# Designing a minibinder for UPF0339 protein ACIAD0721

The target is UPF0339 protein ACIAD0721.

Target sequence: MSGWYEISQAKDGQYRFVLKAGNGEIILTSELYKAKASAENGIASVQKNSSDDARYERLVAKNDKPYFNLKAANHQVIGTSQFYASEQSRDKGIESVKNNGTTATVKDLTG

Starting binder: ELLDLEMEVWRRMKRQADLGVLADEIQERMQAAQRRRDERELRRIIREADGIIARAERRERAAQ

A model of the two together, with the target as the first chain:
């Protein structure tokens, strides 16, 4: 089963999206957006950029946990990963975003 | 509903990372709960995280 996006509203009414792999794991989460159309544009940006390794920023959090950002061509962060136990699992997470990010499937949970 | 719990876990993982107290195993616990759609485990993770965060925040205040 291929992955999909979910758009939802946070408690403050702002919008966000996540990308899920086919097994239901969240592999990328967005920032909060004031407008739903902005979240939809964010999804389109992930679809456009997710196959390009040059768009991935590999990072390490304060307690040495690897993670990554996916960036647009203008260097804006369009999605952030979870924290991983190792660089190897972080890199597998990047491959998962590459494999799933081009999906056209979007579940709209707003309402 | 499941996504709401998943995002609450995510927020707490980020806060724990900022405080330098994020445990190594929490990523796999969250992922396993997501794969099983295990809302009870997600709520358990949230409760444990809140305790860890509160302790870490008290330590920062005491050090000021």
């Amino acid at each position: 089963m291929s992955g999909w996006y979910e758009i939802s509203q946070a408690k403050d009414g702002q919008y966000r999206f996540v990308l899920k792999a086919g097994n239901g794991e969240i592999i990328l989460t967005s920032e909060l957006y004031k407008a739903k159309a902005s979240a939809e544009n964010g999804i389109a940006s992930v679809q456009k950029n997710s196959s390009d390794d040059a768009r991935y920023e590999r990072l390490v959090a304060k307690n040495d946990k690897p993670y990554f950002n996916l960036k647009a061509a203008n260097h804006q962060v369009i999605g952030t990963s979870q924290f991983y136990a190792s660089e190897q699992s972080r890199d597998k997470g990047i491959e998962s975003v590459k494999n799933n990010g081009t999906t056209a499937t979007v579940k709209d949970l707003t309402g | 509903e499941l996504l709401d719990l998943e995002m609450e876990v995510w927020r707490r993982m980020k806060r724990q990372a900022d405080l330098g107290v994020l445990a190594d195993e929490i990523q796999e616990r969250m992922q396993a709960a997501q794969r099983r759609r295990d809302e009870r485990e997600l709520r358990r993770i949230i409760r444990e995280a809140d305790g860890i965060i509160a302790r870490a925040e008290r330590r920062e205040r005491a050090a000021q």

Every structure and binding effect described here is computed rather than measured.

## The binder's first helix

Q: Should D18E be avoided?

A: Yes, predicted binding drops sharply against the starting design, which remains the template (the best design so far). Binder Asp18, late in the first helix, hydrogen-bonds through its backbone to target Lys62. Glutamate keeps the charge and adds a methylene, yet the mutant cannot be placed reliably on the target. A backbone contact doesn't explain such sensitivity to the side chain.

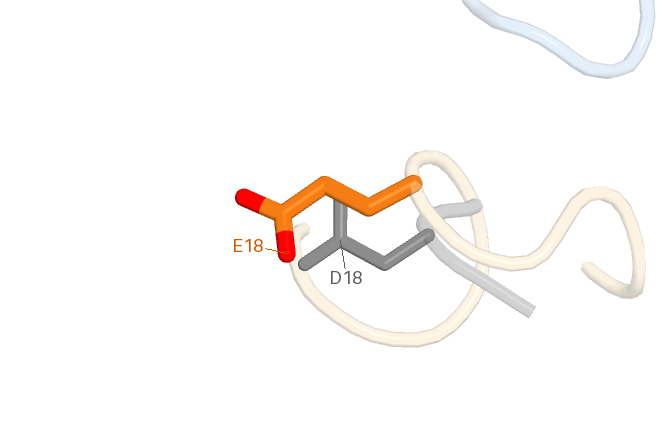
D18E, with no target residue close enough to draw; in close-ups the old side chain is gray, the new one orange and target residues blue. Dashes in these pictures mark polar contacts in a single prediction; the discussion ignores those that don't recur across predictions.

Q: Could L3N cost the binder some of its grip on the target?

A: Yes, the modelled grip loosens greatly. Binder Leu3 rests against target Val18 and Leu109, and with asparagine no dependable complex emerges. A polar amide is probably a poor partner for this greasy patch.

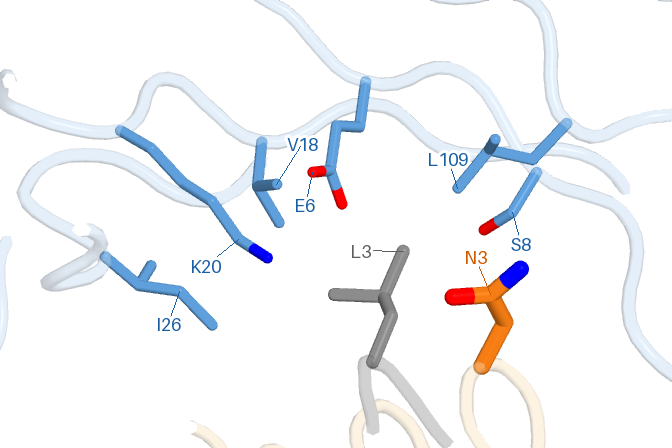
L3N among target residues including Val18, Ile26 and Leu109.

Q: Claim: the W10N mutant is a better binder than the template. Agree or disagree?

A: Agree, it is predicted to bind better, and it becomes the template. Binder Trp10 lay across target Ile26, Thr29, Ser81 and Gln82, whereas asparagine only grazes Thr29. Binder Lys14 now meets target Phe83, while binder Leu22 loses its backbone hydrogen bond to target Asn63. The contacts don't readily explain the gain, though the bulky indole may have kept the helix from settling.

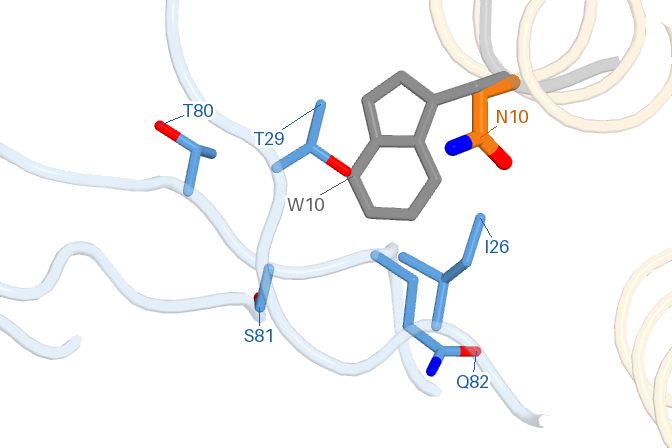
W10N beside target Ile26, Thr29, Ser81 and Gln82.

## The loop and the helices on either side

Q: Would G20R/R35L likely compromise the binder's hold on the target?

A: Yes, the predicted hold is far weaker. Binder Gly20, in the loop, brushes target Asn63. Binder Arg35, in the second helix, leans on target Asn23 and forms a salt bridge with Glu25. The mutant has no trustworthy placement. Leucine cannot make that bridge, and arginine may restrict the loop, so either edit could be responsible.

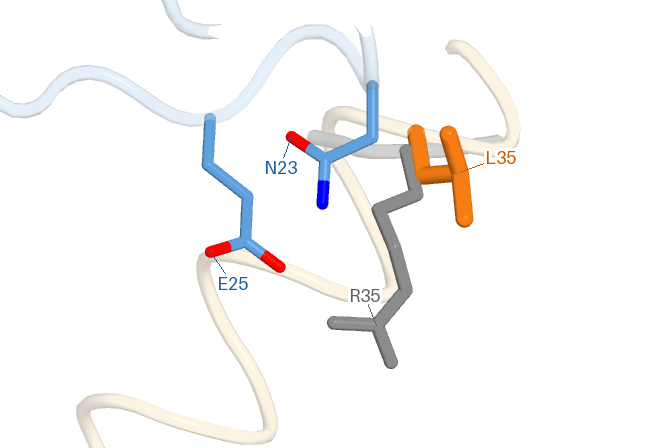
R35L near target Asn23 and Glu25, with the mutant laid onto the template's pose.

Q: Does L3F/L22V render the binder less effective at binding the target?

A: Yes, much less effective in the prediction, with no convincing bound arrangement. In the template, binder Leu3 touches target Val18 and Leu109, and loop residue Leu22 touches target Phe83. Both replacements are hydrophobic, which suggests that shape matters too, but their effects cannot be separated here.

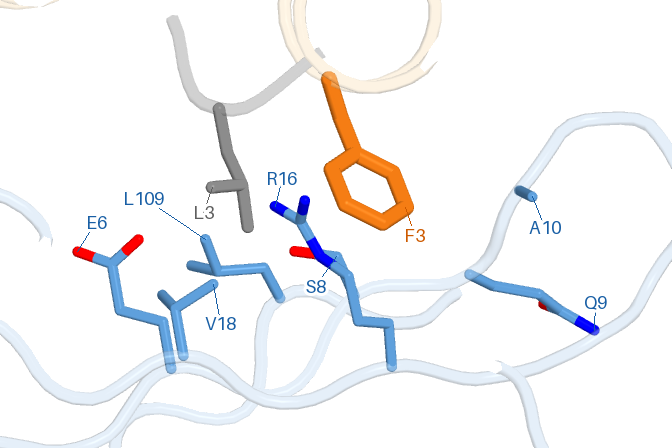
L3F among target residues including Arg16, Val18 and Leu109.

Q: Is binding lost with M7G?

A: Yes, computed binding declines steeply, and the binder's position becomes uncertain. Binder Met7 stretches over target Arg16, Val18 and Thr29. Glycine removes that side chain and tends to destabilize helices, so the cost could come from both packing and folding.

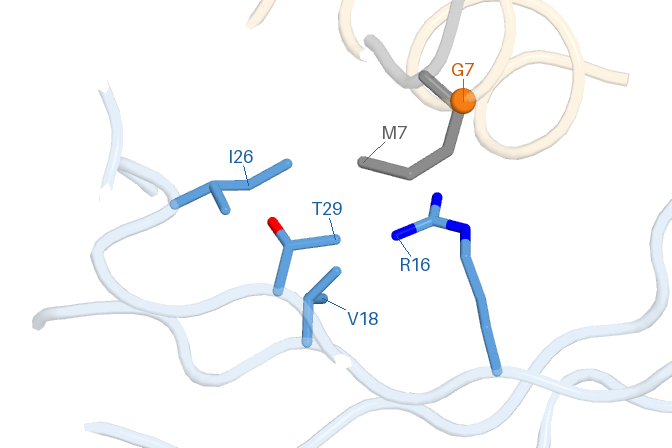
M7G facing target Arg16, Val18, Ile26 and Thr29.

## The second helix, facing target Phe83 and Tyr84

Q: Should Q27V/Q31A be avoided?

A: No, it greatly boosts predicted binding, and both edits join W10N in the template. Binder Gln27 hydrogen-bonded to the backbone of target Phe83; valine instead nestles against Phe83 and Tyr84. Binder Gln31 contacted target Glu25 and hydrogen-bonded to Gln82; alanine just skims Glu25. Binder Leu22 gains backbone hydrogen bonds to target Asn63 and Lys65, while binder Lys14 leaves Phe83. A compact hydrophobic group plausibly suits the aromatic pair, but neither edit can take the credit alone.

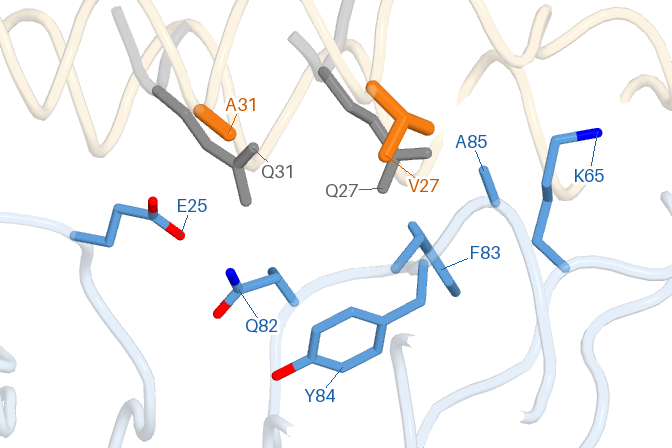
Q27V/Q31A near target Glu25, Gln82, Phe83 and Tyr84.

Q: Could A31R cost the binder some of its grip?

A: No, the predicted grip tightens, and the template takes on Arg31. Where alanine hardly reached target Glu25, arginine lies along Glu25 and Tyr84 and hydrogen-bonds to the backbones of Ile26 and Phe83. Binder Asn10 and Met30 also come against target Gln82, and binder Gln34 bonds to the target's Ile26 backbone. Arginine's length and hydrogen-bond donors seem to let it span two stretches of the target.

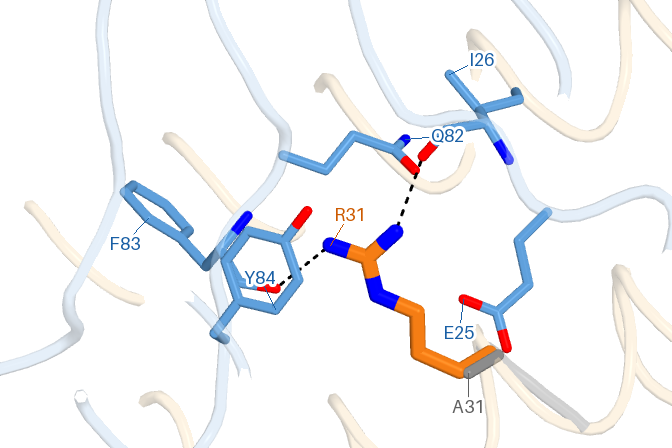
A31R with target Glu25, Ile26, Phe83 and Tyr84.

Q: Claim: the R31H mutant is a better binder than the template. Agree or disagree?

A: Disagree; predicted binding is about equal, so Arg31 stays. Histidine keeps the contact with target Tyr84 and the hydrogen bond to the Phe83 backbone. It gives up the Ile26 bond but hydrogen-bonds to Glu25 and touches Gln82, while binder Met13 reaches target Phe83. A flat polar group that donates hydrogen bonds may be what this site rewards.

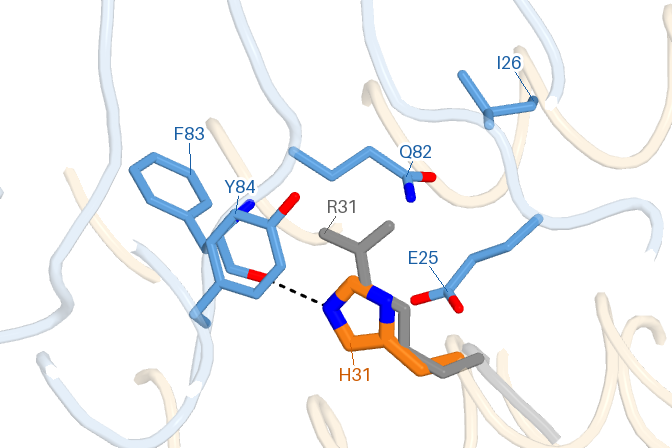
R31H with target Glu25, Gln82, Phe83 and Tyr84.

## The loop and the contacts around target Glu25

Q: Would D4N/G20D likely compromise the binder's hold?

A: Yes, the modelled hold weakens severely, leaving no reliable complex. Binder Asp4 only grazes target Gln9, as binder Gly20 does target Asn63, so these light contacts explain little. The loop may need glycine's flexibility, but the charge removed at position 4 could also matter.

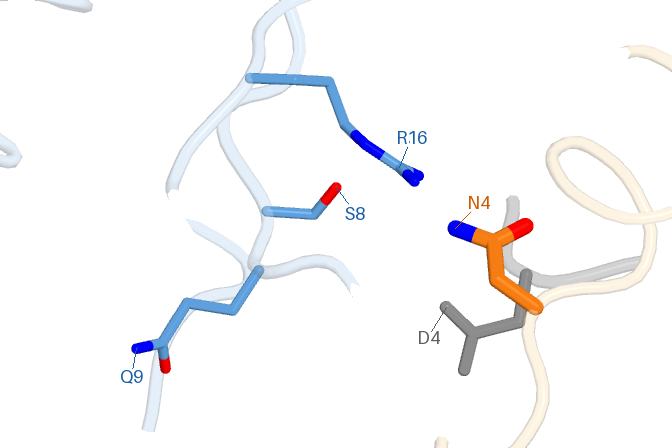
D4N near target Ser8, Gln9 and Arg16, with the mutant laid onto the template's pose.

Q: Does Q34F render the binder less effective?

A: Yes, it is predicted to be far less effective. Binder Gln34, in the second helix, sits against target Glu25 and Ile26, hydrogen-bonding to the Ile26 backbone and to Gln82. With phenylalanine, no credible placement is found. The ring cannot supply those bonds and may be too bulky.

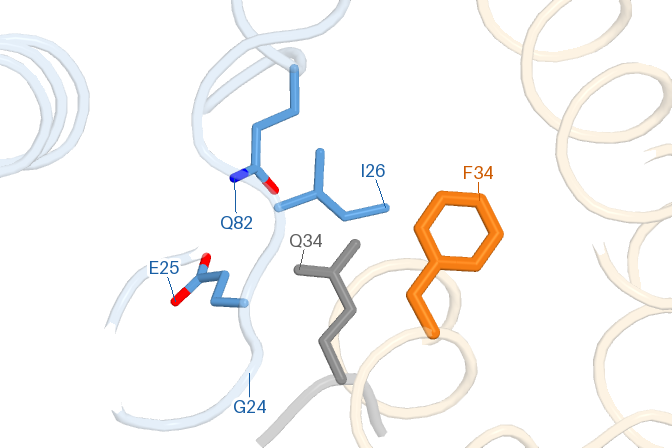
Q34F beside target Glu25, Ile26 and Gln82.

Q: Is binding lost with R31P?

A: Yes, predicted binding falls a long way. Proline lacks arginine's hydrogen bonds to the target backbone and makes only glancing contact with target Glu25 and Gln82. The binder also shifts: its Leu3 moves from target Val18 and Leu109 to Ser8 and Arg16, and its Glu6 loses a salt bridge to target Lys20. Proline probably distorts the helix as well.

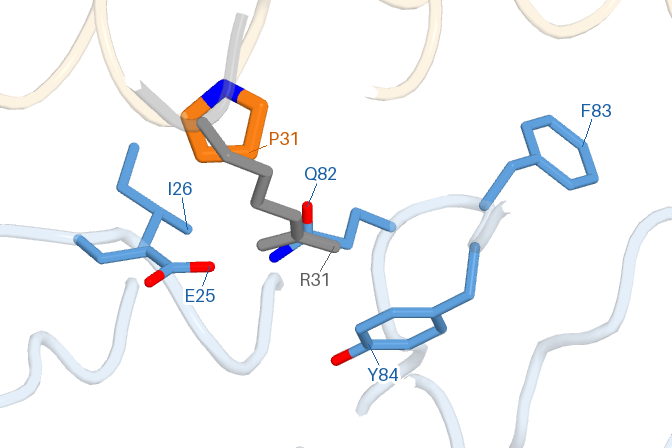
R31P near target Glu25, Gln82 and Tyr84.

Q: Should M13L/R35K be avoided?

A: Yes, computed binding drops heavily. At binder position 13, in the first helix, leucine brushes target Phe83 much as methionine did. Binder Lys35 keeps arginine's charge but loses the salt bridge to target Glu25, scarcely reaching it or Asn23. Binder Arg31 picks up a bridge to Glu25 while releasing target Ile26, and binder Asn10 parts from target Gln82. Lysine's shorter reach is a plausible cause, though M13L may contribute.

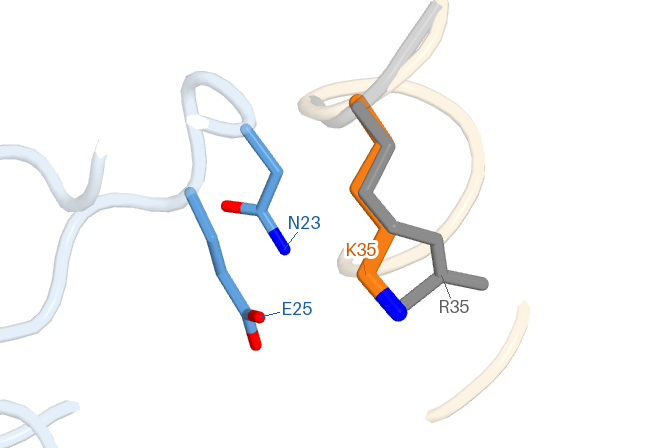
R35K beside target Asn23 and Glu25.

Q: Could L22V on its own cost the binder some of its grip?

A: Yes, the predicted grip loosens. Binder Leu22 lies against target Lys65 and Phe83, and its backbone hydrogen-bonds to Asn63 and Lys65. Valine retains only faint contact with Asn63 and Lys65, and nearby binder Asp24 leaves target Ala85. Shorter and branched closer to the backbone, valine probably seats the loop less well.

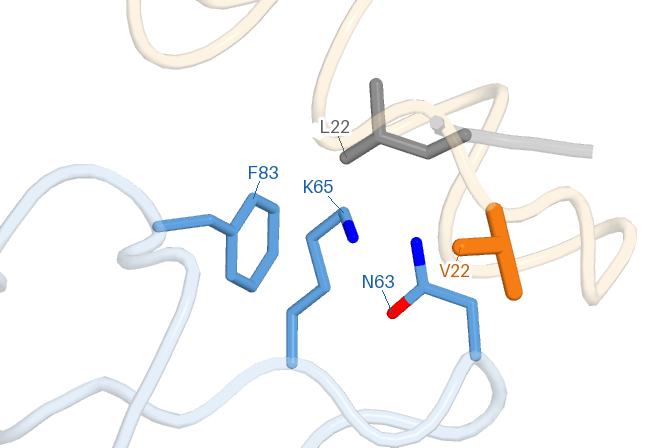
L22V with target Asn63, Lys65 and Phe83.

Q: Claim: the G20H/M30H mutant is a better binder than the template. Agree or disagree?

A: Disagree; it is predicted to bind far worse. Binder His20 meets target Lys62, where glycine skimmed Asn63. In the second helix, binder His30 loses methionine's contact with target Gln82 and finds no lasting partner. Binder Leu3 again abandons target Val18 and Leu109, and the bridge from binder Glu6 to target Lys20 breaks. Either histidine could be behind this rearrangement.

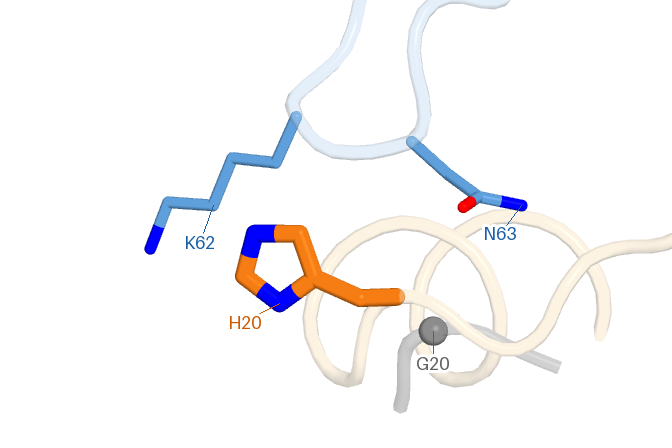
G20H near target Lys62 and Asn63.

## Charged and polar contacts along both helices

Q: Would D24F/R35E likely compromise the binder's hold?

A: Yes, the expected hold is much poorer, with no dependable docking. Binder Asp24, early in the second helix, pairs with target Lys65 and touches Ala85, while binder Arg35 pairs with target Glu25. Phenylalanine cannot form the first salt bridge, and glutamate would bring like charges together at the second. Their separate costs are unknown.

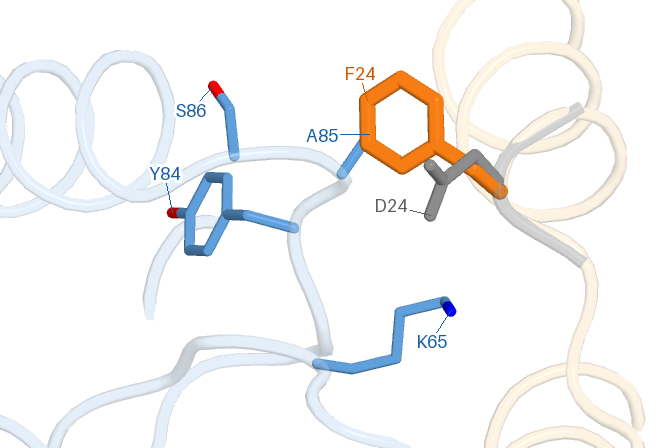
D24F near target Lys65, Tyr84 and Ala85, with the mutant laid onto the template's pose.

Q: Does R31M render the binder less effective?

A: Yes, far less effective by prediction. Methionine still reaches target Tyr84 but loses the Glu25 contact and the hydrogen bonds to the Ile26 and Phe83 backbones. Binder Asn10 and Gln34 also lose their bonds to target Gln82. Given that histidine is tolerated, polar bonding seems to count for more here than length.

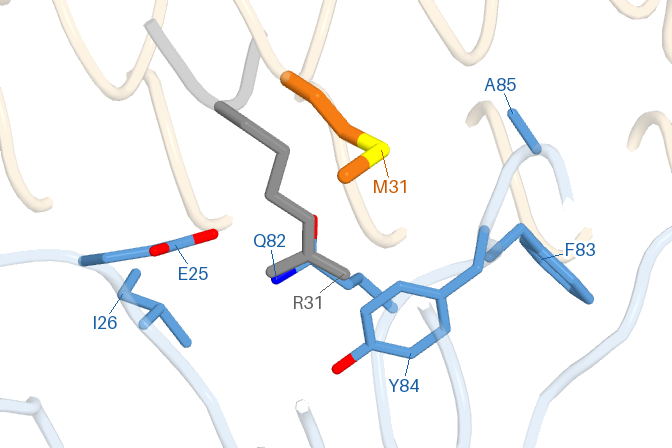
R31M with target Glu25, Ile26, Phe83 and Tyr84.

Q: Is binding lost with E6D?

A: Yes, modelled binding declines sharply, and the complex becomes uncertain. Binder Glu6, in the first helix, forms a salt bridge with target Lys20 and rests on Ile26. Aspartate has the same charge but may be too short to do both, and it is less favorable in a helix.

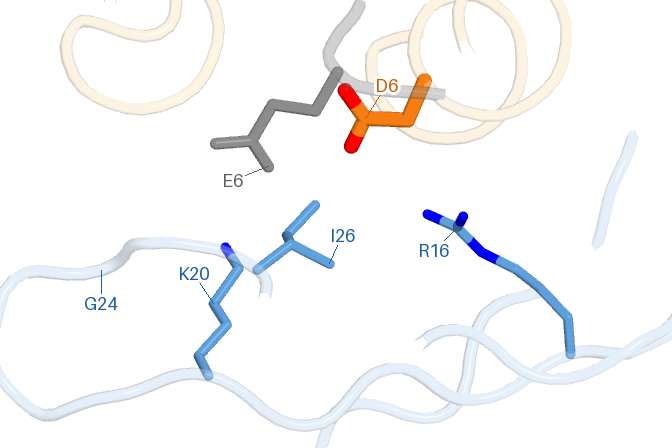
E6D beside target Lys20 and Ile26.

Q: Should L2M/M30K be avoided?

A: Not necessarily; it is about neutral for predicted binding, and the template stays unchanged. Binder Leu2 hardly touched target Lys20, and methionine there has no steady partner. Binder Lys30 hydrogen-bonds to target Gln82, which Met30 simply leaned on. Binder Arg31 trades its bond to target Ile26 for a salt bridge with Glu25 and contact with Gln82, while binder Asn10 lets go of Gln82. These exchanges may roughly cancel.

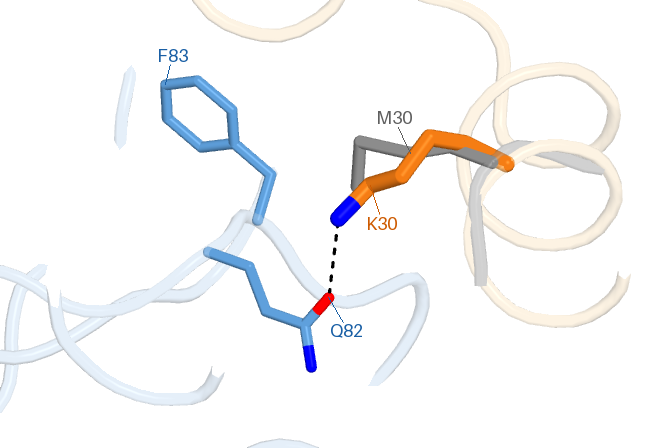
M30K near target Gln82 and Phe83.

## The whole interface

The best design carries W10N/Q27V/Q31R, with position 31 reaching arginine by way of alanine. It is predicted to bind far better than the starting binder, and its interface is modelled with confidence.

Final binder: ELLDLEMEVNRRMKRQADLGVLADEIVERMRAAQRRRDERELRRIIREADGIIARAERRERAAQ

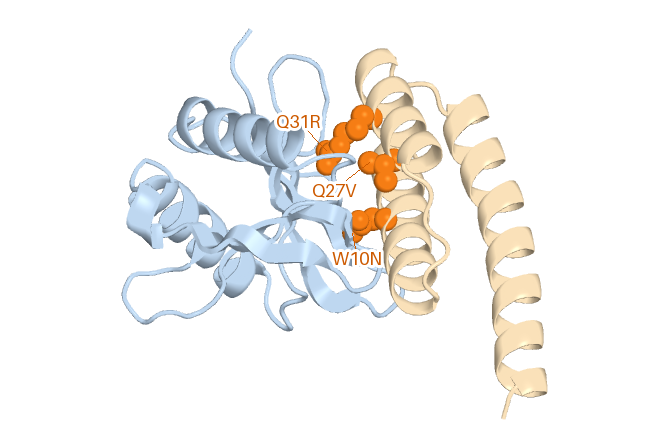
The final complex, with the target pale blue, the binder pale orange and the side chains that differ from the start as orange spheres.

On the binder's first helix, the predictions favor leucine at position 3 against target Val18 and Leu109, glutamate at 6 for target Lys20, and methionine at 7 over target Arg16 and Val18. They prefer the small, polar asparagine to tryptophan at 10, and aspartate to glutamate at 18. In the loop, they favor Leu22 against target Lys65 and Phe83. Keeping Gly20 looks prudent, although it was only ever changed alongside another residue.

On the second helix, they favor arginine or histidine at 31, bonding to the target's Phe83 backbone, and glutamine at 34 for target Ile26 and Gln82. Paired edits also point to a compact hydrophobic residue at 27 against target Phe83 and Tyr84, and to the salt bridges from binder Asp24 to target Lys65 and binder Arg35 to target Glu25.

The predictions argue against glycine at binder position 7, proline at 31, and nonpolar replacements for the hydrogen-bonding side chains of Arg31 and Gln34. They also caution against trusting a conservative swap: E6D, D18E and L22V each preserve the side chain's chemistry, yet each lowers predicted binding.